Reshaping an antibody interface against a sulfur carrier protein

The target is the molybdopterin synthase sulfur carrier subunit from a Hyphomicrobiales bacterium.

Target sequence: MHITLQTFGAFRQFGQNIRLELSDDAKVADLRSPLIAALAEFGANFDIAGLVGSSRFATETEILEEDAILHNGNLITILPPVSGG

Starting antibody Fv, with VH and VL each numbered sequentially: VH: EVQLVESGPALVKPTQTLTLTCSFSGFSLSQLILELSWIRQPPGKALEWLALIESALDLPYITYSSSLKTRLTISKDTSKSQVVLTMTNMDPVDTATYYCARQKVPSDEDDLYFDLWGRGTLVTVSS VL: QPVLTQPPSASGTPGQRVTISCSGSSSNIGRYGVSWYQQVPGTAPKLLIYGNSNRPSGVPDRFSGSKSATSASLAISGLQSEDEADYYCAAIDDSNPSALVFGGGTKLTVL

Predicted starting complex, target first:
Amino acid sequence: MHITLQTFGAFRQFGQNIRLELSDDAKVADLRSPLIAALAEFGANFDIAGLVGSSRFATETEILEEDAILHNGNLITILPPVSGG
Amino acid sequence: EVQLVESGPALVKPTQTLTLTCSFSGFSLSQLILELSWIRQPPGKALEWLALIESALDLPYITYSSSLKTRLTISKDTSKSQVVLTMTNMDPVDTATYYCARQKVPSDEDDLYFDLWGRGTLVTVSS
Amino acid sequence: QPVLTQPPSASGTPGQRVTISCSGSSSNIGRYGVSWYQQVPGTAPKLLIYGNSNRPSGVPDRFSGSKSATSASLAISGLQSEDEADYYCAAIDDSNPSALVFGGGTKLTVL
């Protein structure tokens, strides 16, 4: 499946949207490794793995649990920690 | 049905602090994601972006115009459906119409746009 | 110097096609989508175009947008007297990815 993550806060510097490819049975937790890989070009001067690891994922109405099932066409936003910028 | 309305003083004296309120309706306040900016326009001049508040759950993410950041504070009052902008040390050059606007990101482009604008409120700074 | 440059004025007669340009750089229009706003005197801006060429619901199809390299263009076909307004382009600039920078605006006069 294709997932588009909308950026928020500290993630804005990497673009407005981040596109990932995942298996059709992927869970929210499965977003983190491909996301770190997609942002690797920014890692020379920034702790990408730390930022992604401390971030949460959300829809417009709820924070997603790590074991929640992803569906193609979900609108997902990545929420960085407020103070960790 | 979705509306933004700015309110605040029409006249402010130099050195005073301006406080503006953006009231929003037609939104669910339980919605997790809300992005609002303040934008101003001096009479007969171009639009100038001032500040962004990106609200999710508990704490907002805030970005200010680099040239004005020492004078600006933006906050959200969820219980009142309001976003508040404070601008210190007002000067006659700050005379402008002040707008709040809702920000959107399209899923198919690396873009930002303002899809909904308040009517604006004119603030005159004069002795 | 404005980051995005627009001609300060443009004019046309009813029924004409007019274009309004917006010149930027590789740090803004060259990387990010362009939006256009119409401002009728005494009113708030209204979104006309986003993502270079998309029209929101309610915007007539005689308004169109395009982008080439680091420049964008708004075209208005079948010009009407009600199109007399100020027009602003906007885009993200790399200096602040959370905000739009606006062009200086173009005053369109319908003769």

All structures and outcomes described here are computational predictions, and none has been measured in the laboratory.

What happens when VH S30G in CDR-H1 is paired with VL P97E in CDR-L3? The modelled interaction gets weaker, so the starting sequence remains the working design. VH S30 only grazes target T61, whereas VL P97 rests against target R12 and hydrogen-bonds through its backbone to target Q16. The proline seems to have more to lose, but the mutant cannot be placed reliably on the target, and neither substitution can be singled out.

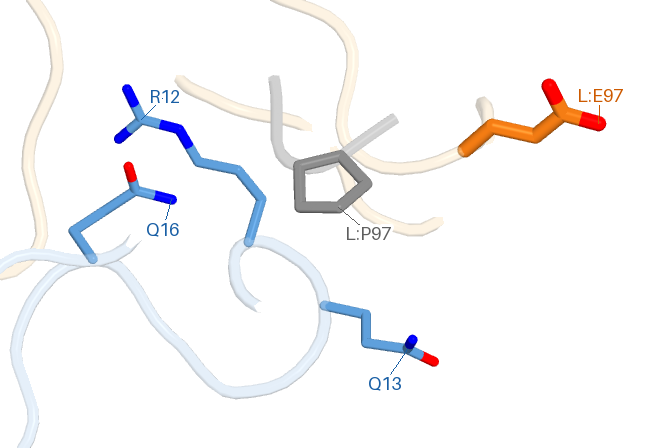
VL P97E laid onto the earlier pose near target R12, Q13 and Q16, with the old side chain gray, the new one orange and target residues blue. Each close-up shows one of several predicted models, with close polar atoms joined by dashes; the discussion ignores those that don't recur across predictions.

Does VH E109L, in CDR-H3, make a difference? It is predicted to be neutral and is not kept. Glutamate and leucine both hydrogen-bond to target N17 through the main chain, which may be why trading a charged side chain for a greasy one matters so little.

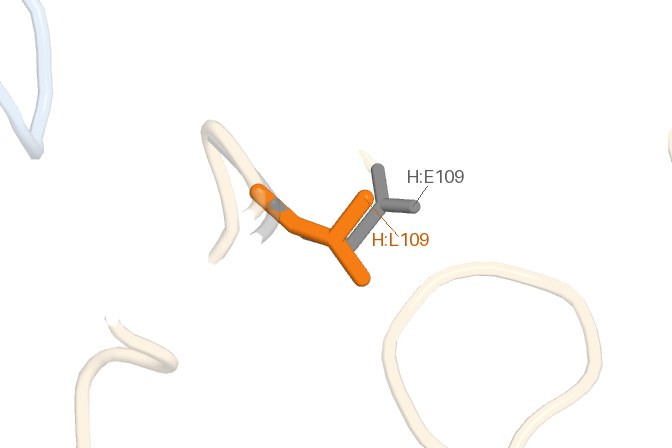
VH E109L, with no target residue close enough to be drawn.

How does VH Y61L, in CDR-H2, fare? The calculation disfavors it, and the tyrosine stays. Its ring lies against target F8, G9, P80 and V82, while its hydroxyl bonds to the backbone of P80. Leucine is hydrophobic too, but lacks the flat face, the reach and the hydroxyl. That is a plausible explanation, although the mutant yields no dependable pose to check it against.

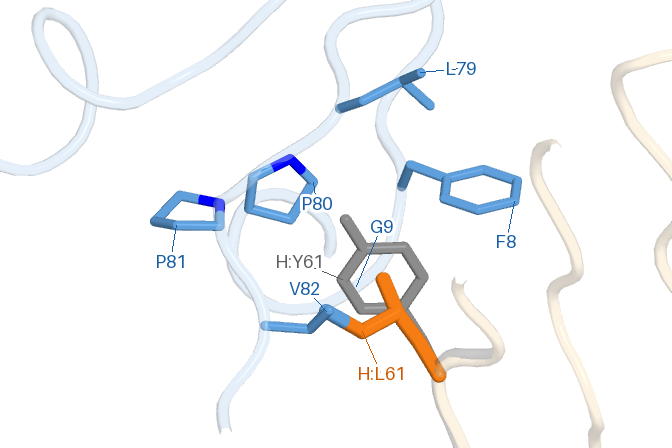
VH Y61L among target F8, G9, P80 and V82.

What about VH S107P in CDR-H3 together with VL P97G? This mutant is expected to be a much weaker binder and is set aside. In the working design, the backbone of VH S107 bonds to target R19, and VL P97 meets target R12 and Q16. Glycine removes the proline ring and could loosen CDR-L3, but with an uncertain pose and both loops altered, the cause remains open.

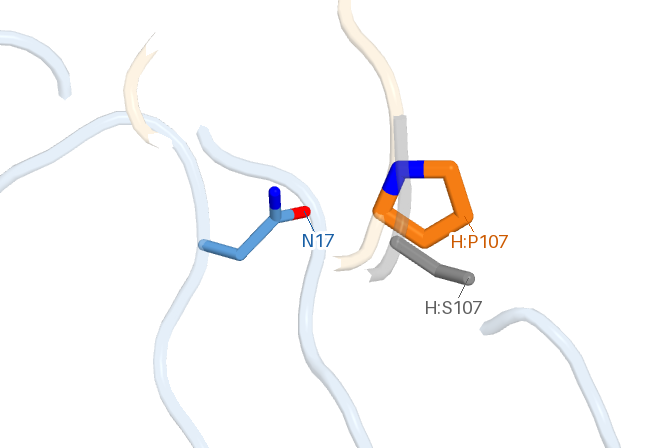
VH S107P beside target N17.

What does VH L32R do in CDR-H1? The modelled interaction is about as strong as before, and leucine is retained. It lies along target T61, E62 and I63 and shares a backbone hydrogen bond with E60, whereas arginine merely brushes E60. The bond from VH V105 to target Q6 also goes. New packing may offset these losses, as VH L57 reaches target T61 and E62 and VH S107 meets target L75.

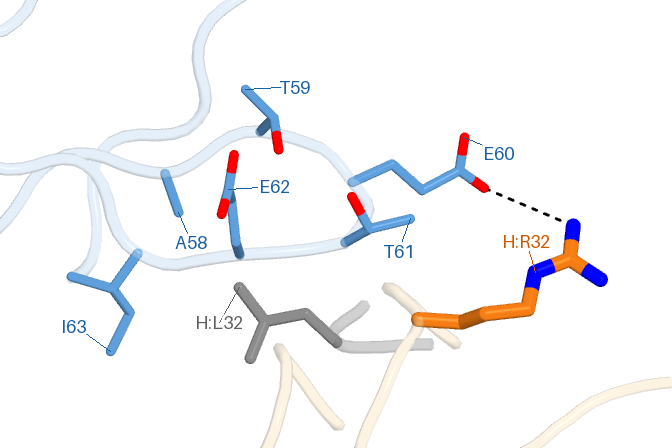
VH L32R along the target stretch from A58 to I63.

How do VH S30Y and VL I92R work together? The pair is predicted to be deleterious, and neither is adopted. VL I92, in CDR-L3, sits against target Q16, and VH S30 is at the edge of target T61. Larger side chains might crowd either site, and the arginine brings positive charge toward target R12. Without a trustworthy pose for the mutant, these are only possibilities.

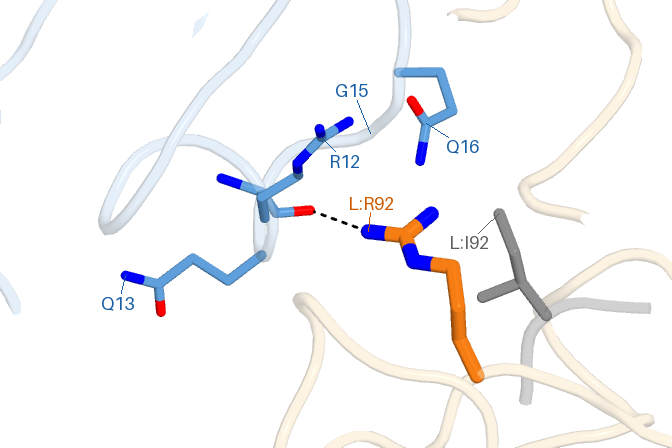
VL I92R near target R12, Q13, G15 and Q16.

Does VH S107Q change the picture? It is computed to be neutral, leaving the working design as it is. Glutamine preserves the backbone hydrogen bond to target R19, and its longer side chain reaches target L75. The extra contact brings no clear predicted gain.

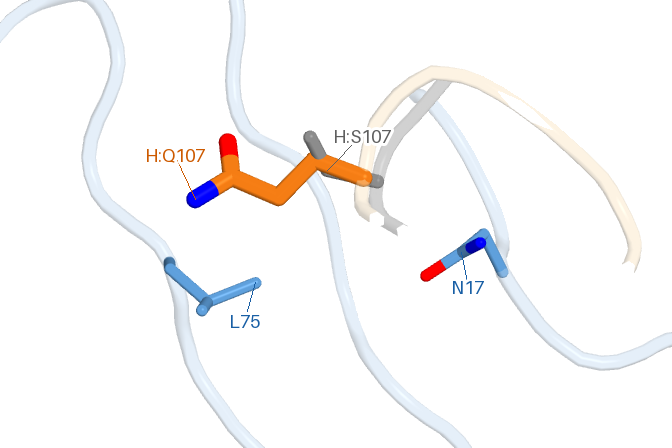
VH S107Q with target N17 and L75.

What comes of reversing a charge in CDR-H1 with VH E35K? The modelled interaction gets stronger, and this mutant becomes the working design. Glutamate touches target F8 and forms a salt bridge with target R12. Lysine keeps the F8 contact but puts a positive charge close to the arginine, which would ordinarily be a penalty. These contacts do not explain the gain, but they show that a modelled salt bridge can be dispensable.

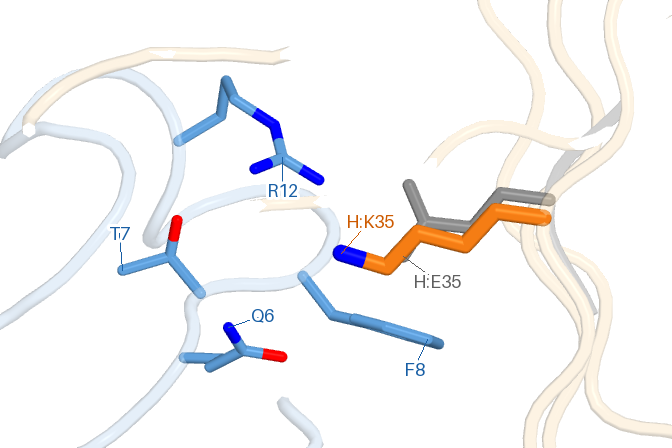
VH E35K next to target Q6, T7, F8 and R12.

What if VH Y61F is combined with VH D110Y in CDR-H3? The calculation strongly disfavors the pair, and it is dropped. Phenylalanine touches target G9 and R12, giving up the tyrosine's hold on F8, P80 and V82. VH Y110 lies against target N17 and R19, whereas the aspartate bonds to the backbone of Q16. The backbone bonds from VH V105, P106 and S107 to target Q6, N17 and R19 also vanish. Either the missing hydroxyl or the bulky new ring could contribute to this broad disruption.

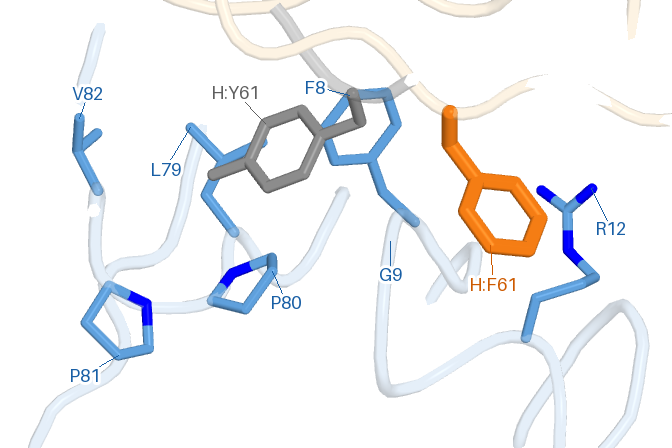
VH Y61F with target F8, G9, R12, P80 and V82.

How does the interface respond to VH E54W in CDR-H2? The modelled interaction gets much weaker, so glutamate stays. It lies against target F8 and pairs with the charge of R12. Tryptophan instead contacts target T77 and L79, and the antibody adopts a different pose. A large neutral ring probably cannot fit the original site, and it cannot replace the salt bridge.

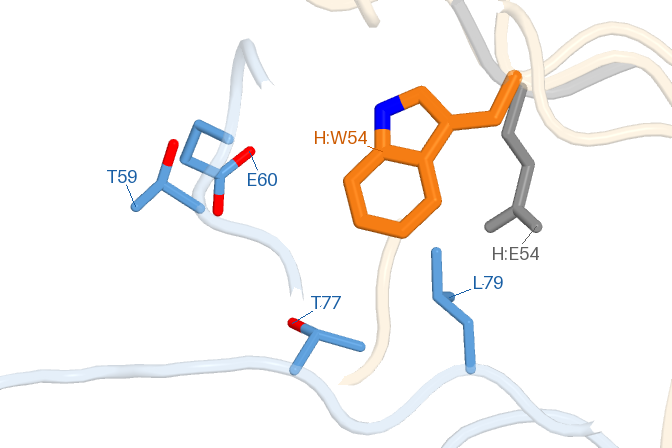
VH E54W near target T59, E60, T77 and L79, with the old binder laid onto the new pose.

What do VH Q103E and VH E109H do to CDR-H3? Together they are predicted to be beneficial, and both enter the working design. VH Q103 has no consistent target contact, but glutamate there forms a salt bridge with target R12. VH H109 keeps the backbone bond to target N17, as leucine does. The new bridge is an appealing explanation, since it may replace the one lost at VH position 35, though neither substitution is tested alone.

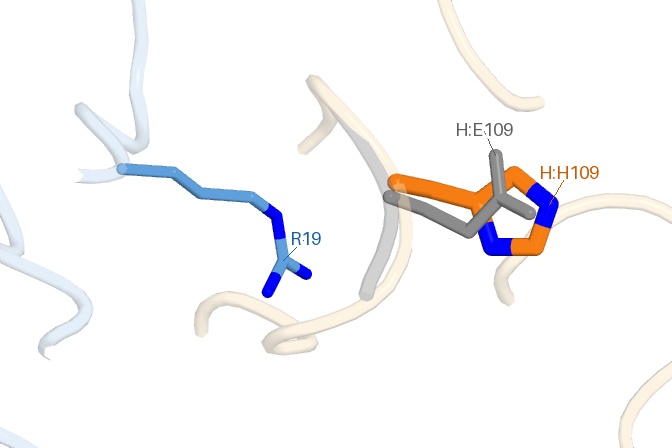
VH E109H near target R19.

What happens when VH L32H accompanies VH E54W? The combination is computed to be highly unfavorable and is discarded. Histidine only skims target E60 and T61, losing the leucine's grip on that loop. Tryptophan touches target F8, T77 and L79 but forfeits the glutamate's salt bridge to R12 and its bond to the G9 backbone. The pose shifts, and new contacts, including a backbone bond between VH D58 and target T61, apparently fail to compensate.

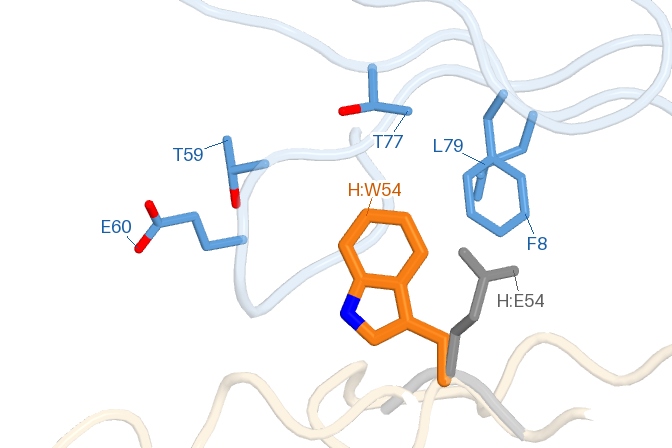
VH E54W near target F8, T77 and L79, with the old binder overlaid on the new pose.

Do VH V105Q and VH L112I, both in CDR-H3, alter the outcome? Predicted binding is essentially unchanged, and neither is carried forward. Like valine, glutamine bonds through its backbone to target Q6, and it adds hydrogen bonds to the backbone and side chain of target Q16. Isoleucine also sits more firmly against Q16 than leucine does. The new polar bonds may only repay the cost of stripping water from those groups, and VH I33 loses contact with target E60.

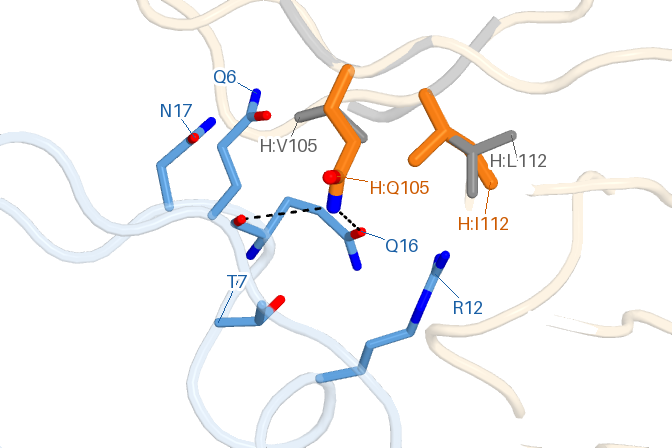
VH V105Q and VH L112I with target Q6, T7, R12, Q16 and N17.

How about VH L59M in CDR-H2 with VL I92W? The mutant is expected to be a weaker binder and is not retained. Methionine firms up a slight contact with target V82, while tryptophan lies against target R12 instead of the isoleucine's partner, Q16. VH D110 and VL P97 also lose their hydrogen bonds to Q16. Releasing that glutamine may outweigh the gains, which include a salt bridge from VH D110 to target R19.

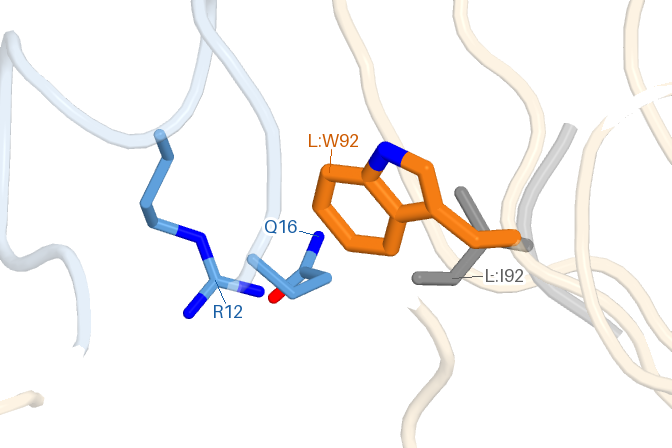
VL I92W beside target R12 and Q16.

What is the effect of VH S30T plus VH L52A in CDR-H2? The pair is predicted to be strongly deleterious, so the working design stands. Threonine makes fuller contact with target T61 than serine, and alanine loses the leucine's faint touch on target R12. More tellingly, VH Y61 loses its packing against target F8 and its bond to the P80 backbone. VH L52 may help position its neighbors, although this mutant does not isolate that role.

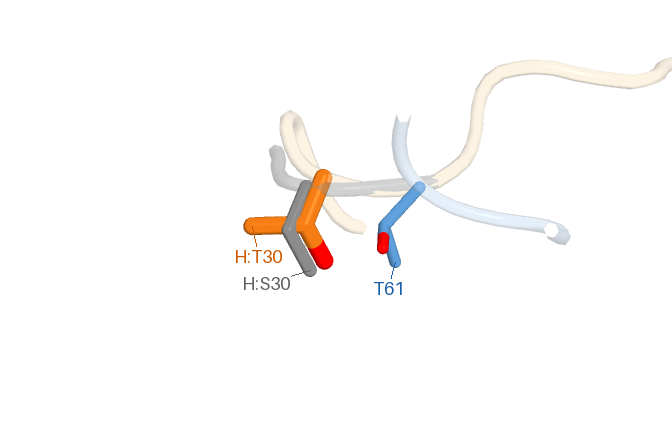
VH S30T next to target T61.

How do VH S107P and VH D111S fare in CDR-H3? The calculation favors them, and both join the working design. Proline retains the backbone bond to target R19, and serine, like aspartate, only grazes target Q16, so the contacts do not account for the gain. Proline might stiffen the loop, or removing a charge might help. The result also casts suspicion on VL P97G in the earlier pairing with VH S107P, though the surrounding sequence now differs.

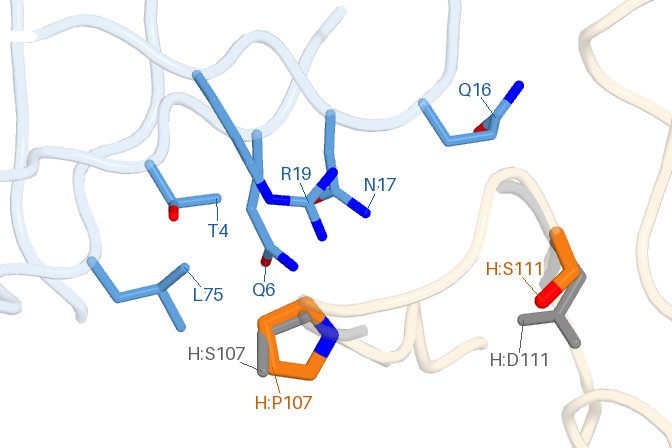
VH S107P and VH D111S with target T4, Q6, Q16, N17, R19 and L75.

Does VL S98N, in CDR-L3, matter? The modelled interaction holds about steady, and serine is kept. Asparagine turns a glancing contact with target R12 into a hydrogen bond. That arginine already pairs with VH E54 and VH E103, so another polar partner may have little to add.

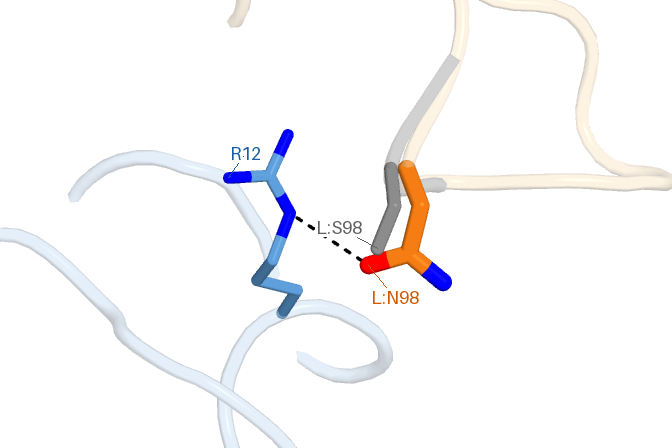
VL S98N beside target R12.

What follows from combining VH E54W with VH A56V in CDR-H2? The result is computed to be very unfavorable, and both are left out. In the working design, VH E54 engages target F8, G9 and R12, while the small VH A56 tucks against target F8 and L79. Enlarging both may overcrowd this patch. No reliable pose emerges, but the outcome matches those of the other mutants carrying VH E54W.

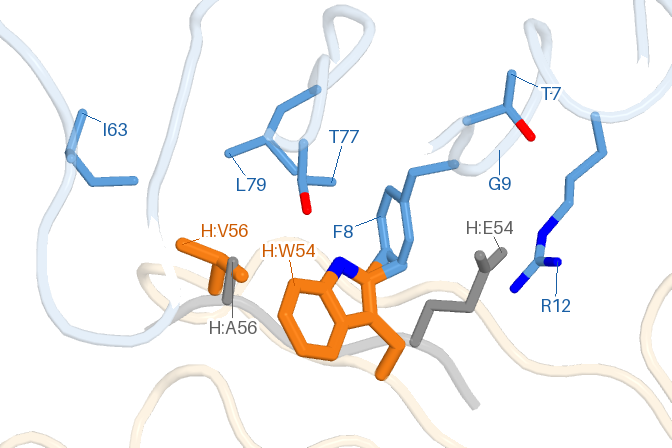
VH E54W and VH A56V among target F8, G9, R12, T77 and L79.

The best design overall carries VH E35K, Q103E, S107P, E109H and D111S, with VL unchanged. It is expected to be a much stronger binder than the starting antibody. Its interface is modelled with confidence and includes a hydrogen bond from VH K35 to the backbone of target T7, a possible clue to why lysine is favored there.

Final sequence: VH: EVQLVESGPALVKPTQTLTLTCSFSGFSLSQLILKLSWIRQPPGKALEWLALIESALDLPYITYSSSLKTRLTISKDTSKSQVVLTMTNMDPVDTATYYCAREKVPPDHDSLYFDLWGRGTLVTVSS VL: QPVLTQPPSASGTPGQRVTISCSGSSSNIGRYGVSWYQQVPGTAPKLLIYGNSNRPSGVPDRFSGSKSATSASLAISGLQSEDEADYYCAAIDDSNPSALVFGGGTKLTVL

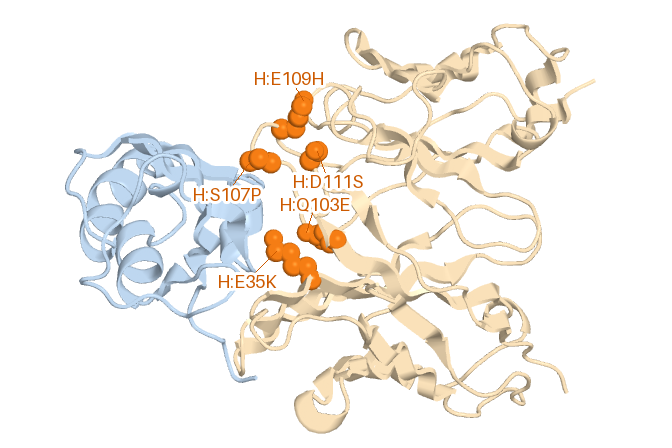
The whole final complex, with the target pale blue, the binder pale orange and side chains that differ from the start shown as orange spheres.

Against this target, the predictions favor a binder that covers the hydrophobic surface around target F8, L79, P80 and V82 without crowding it. Tyrosine at VH position 61 supplies both a ring and a hydroxyl, with VH I33 and the small VH A56 packing nearby. VH L32 covers the target loop from E60 to I63, although arginine is tolerated there. Around target R12, the placement of charge matters: the favored arrangement has glutamates at VH positions 54 and 103 but lysine at VH position 35.

CDR-H3 holds target Q6, N17 and R19 largely through its backbone, so VH positions 105, 107 and 109 accept varied side chains, and loop shape may count for more than added contacts. The predictions also favor keeping VH D110, VL I92 and VL P97 around target Q16. They most clearly disfavor tryptophan at VH position 54 and leucine at VH position 61. On the less direct evidence of paired substitutions, they also discourage bulky residues at VL position 92 or VH position 110, replacing VL P97, and trimming VH L52.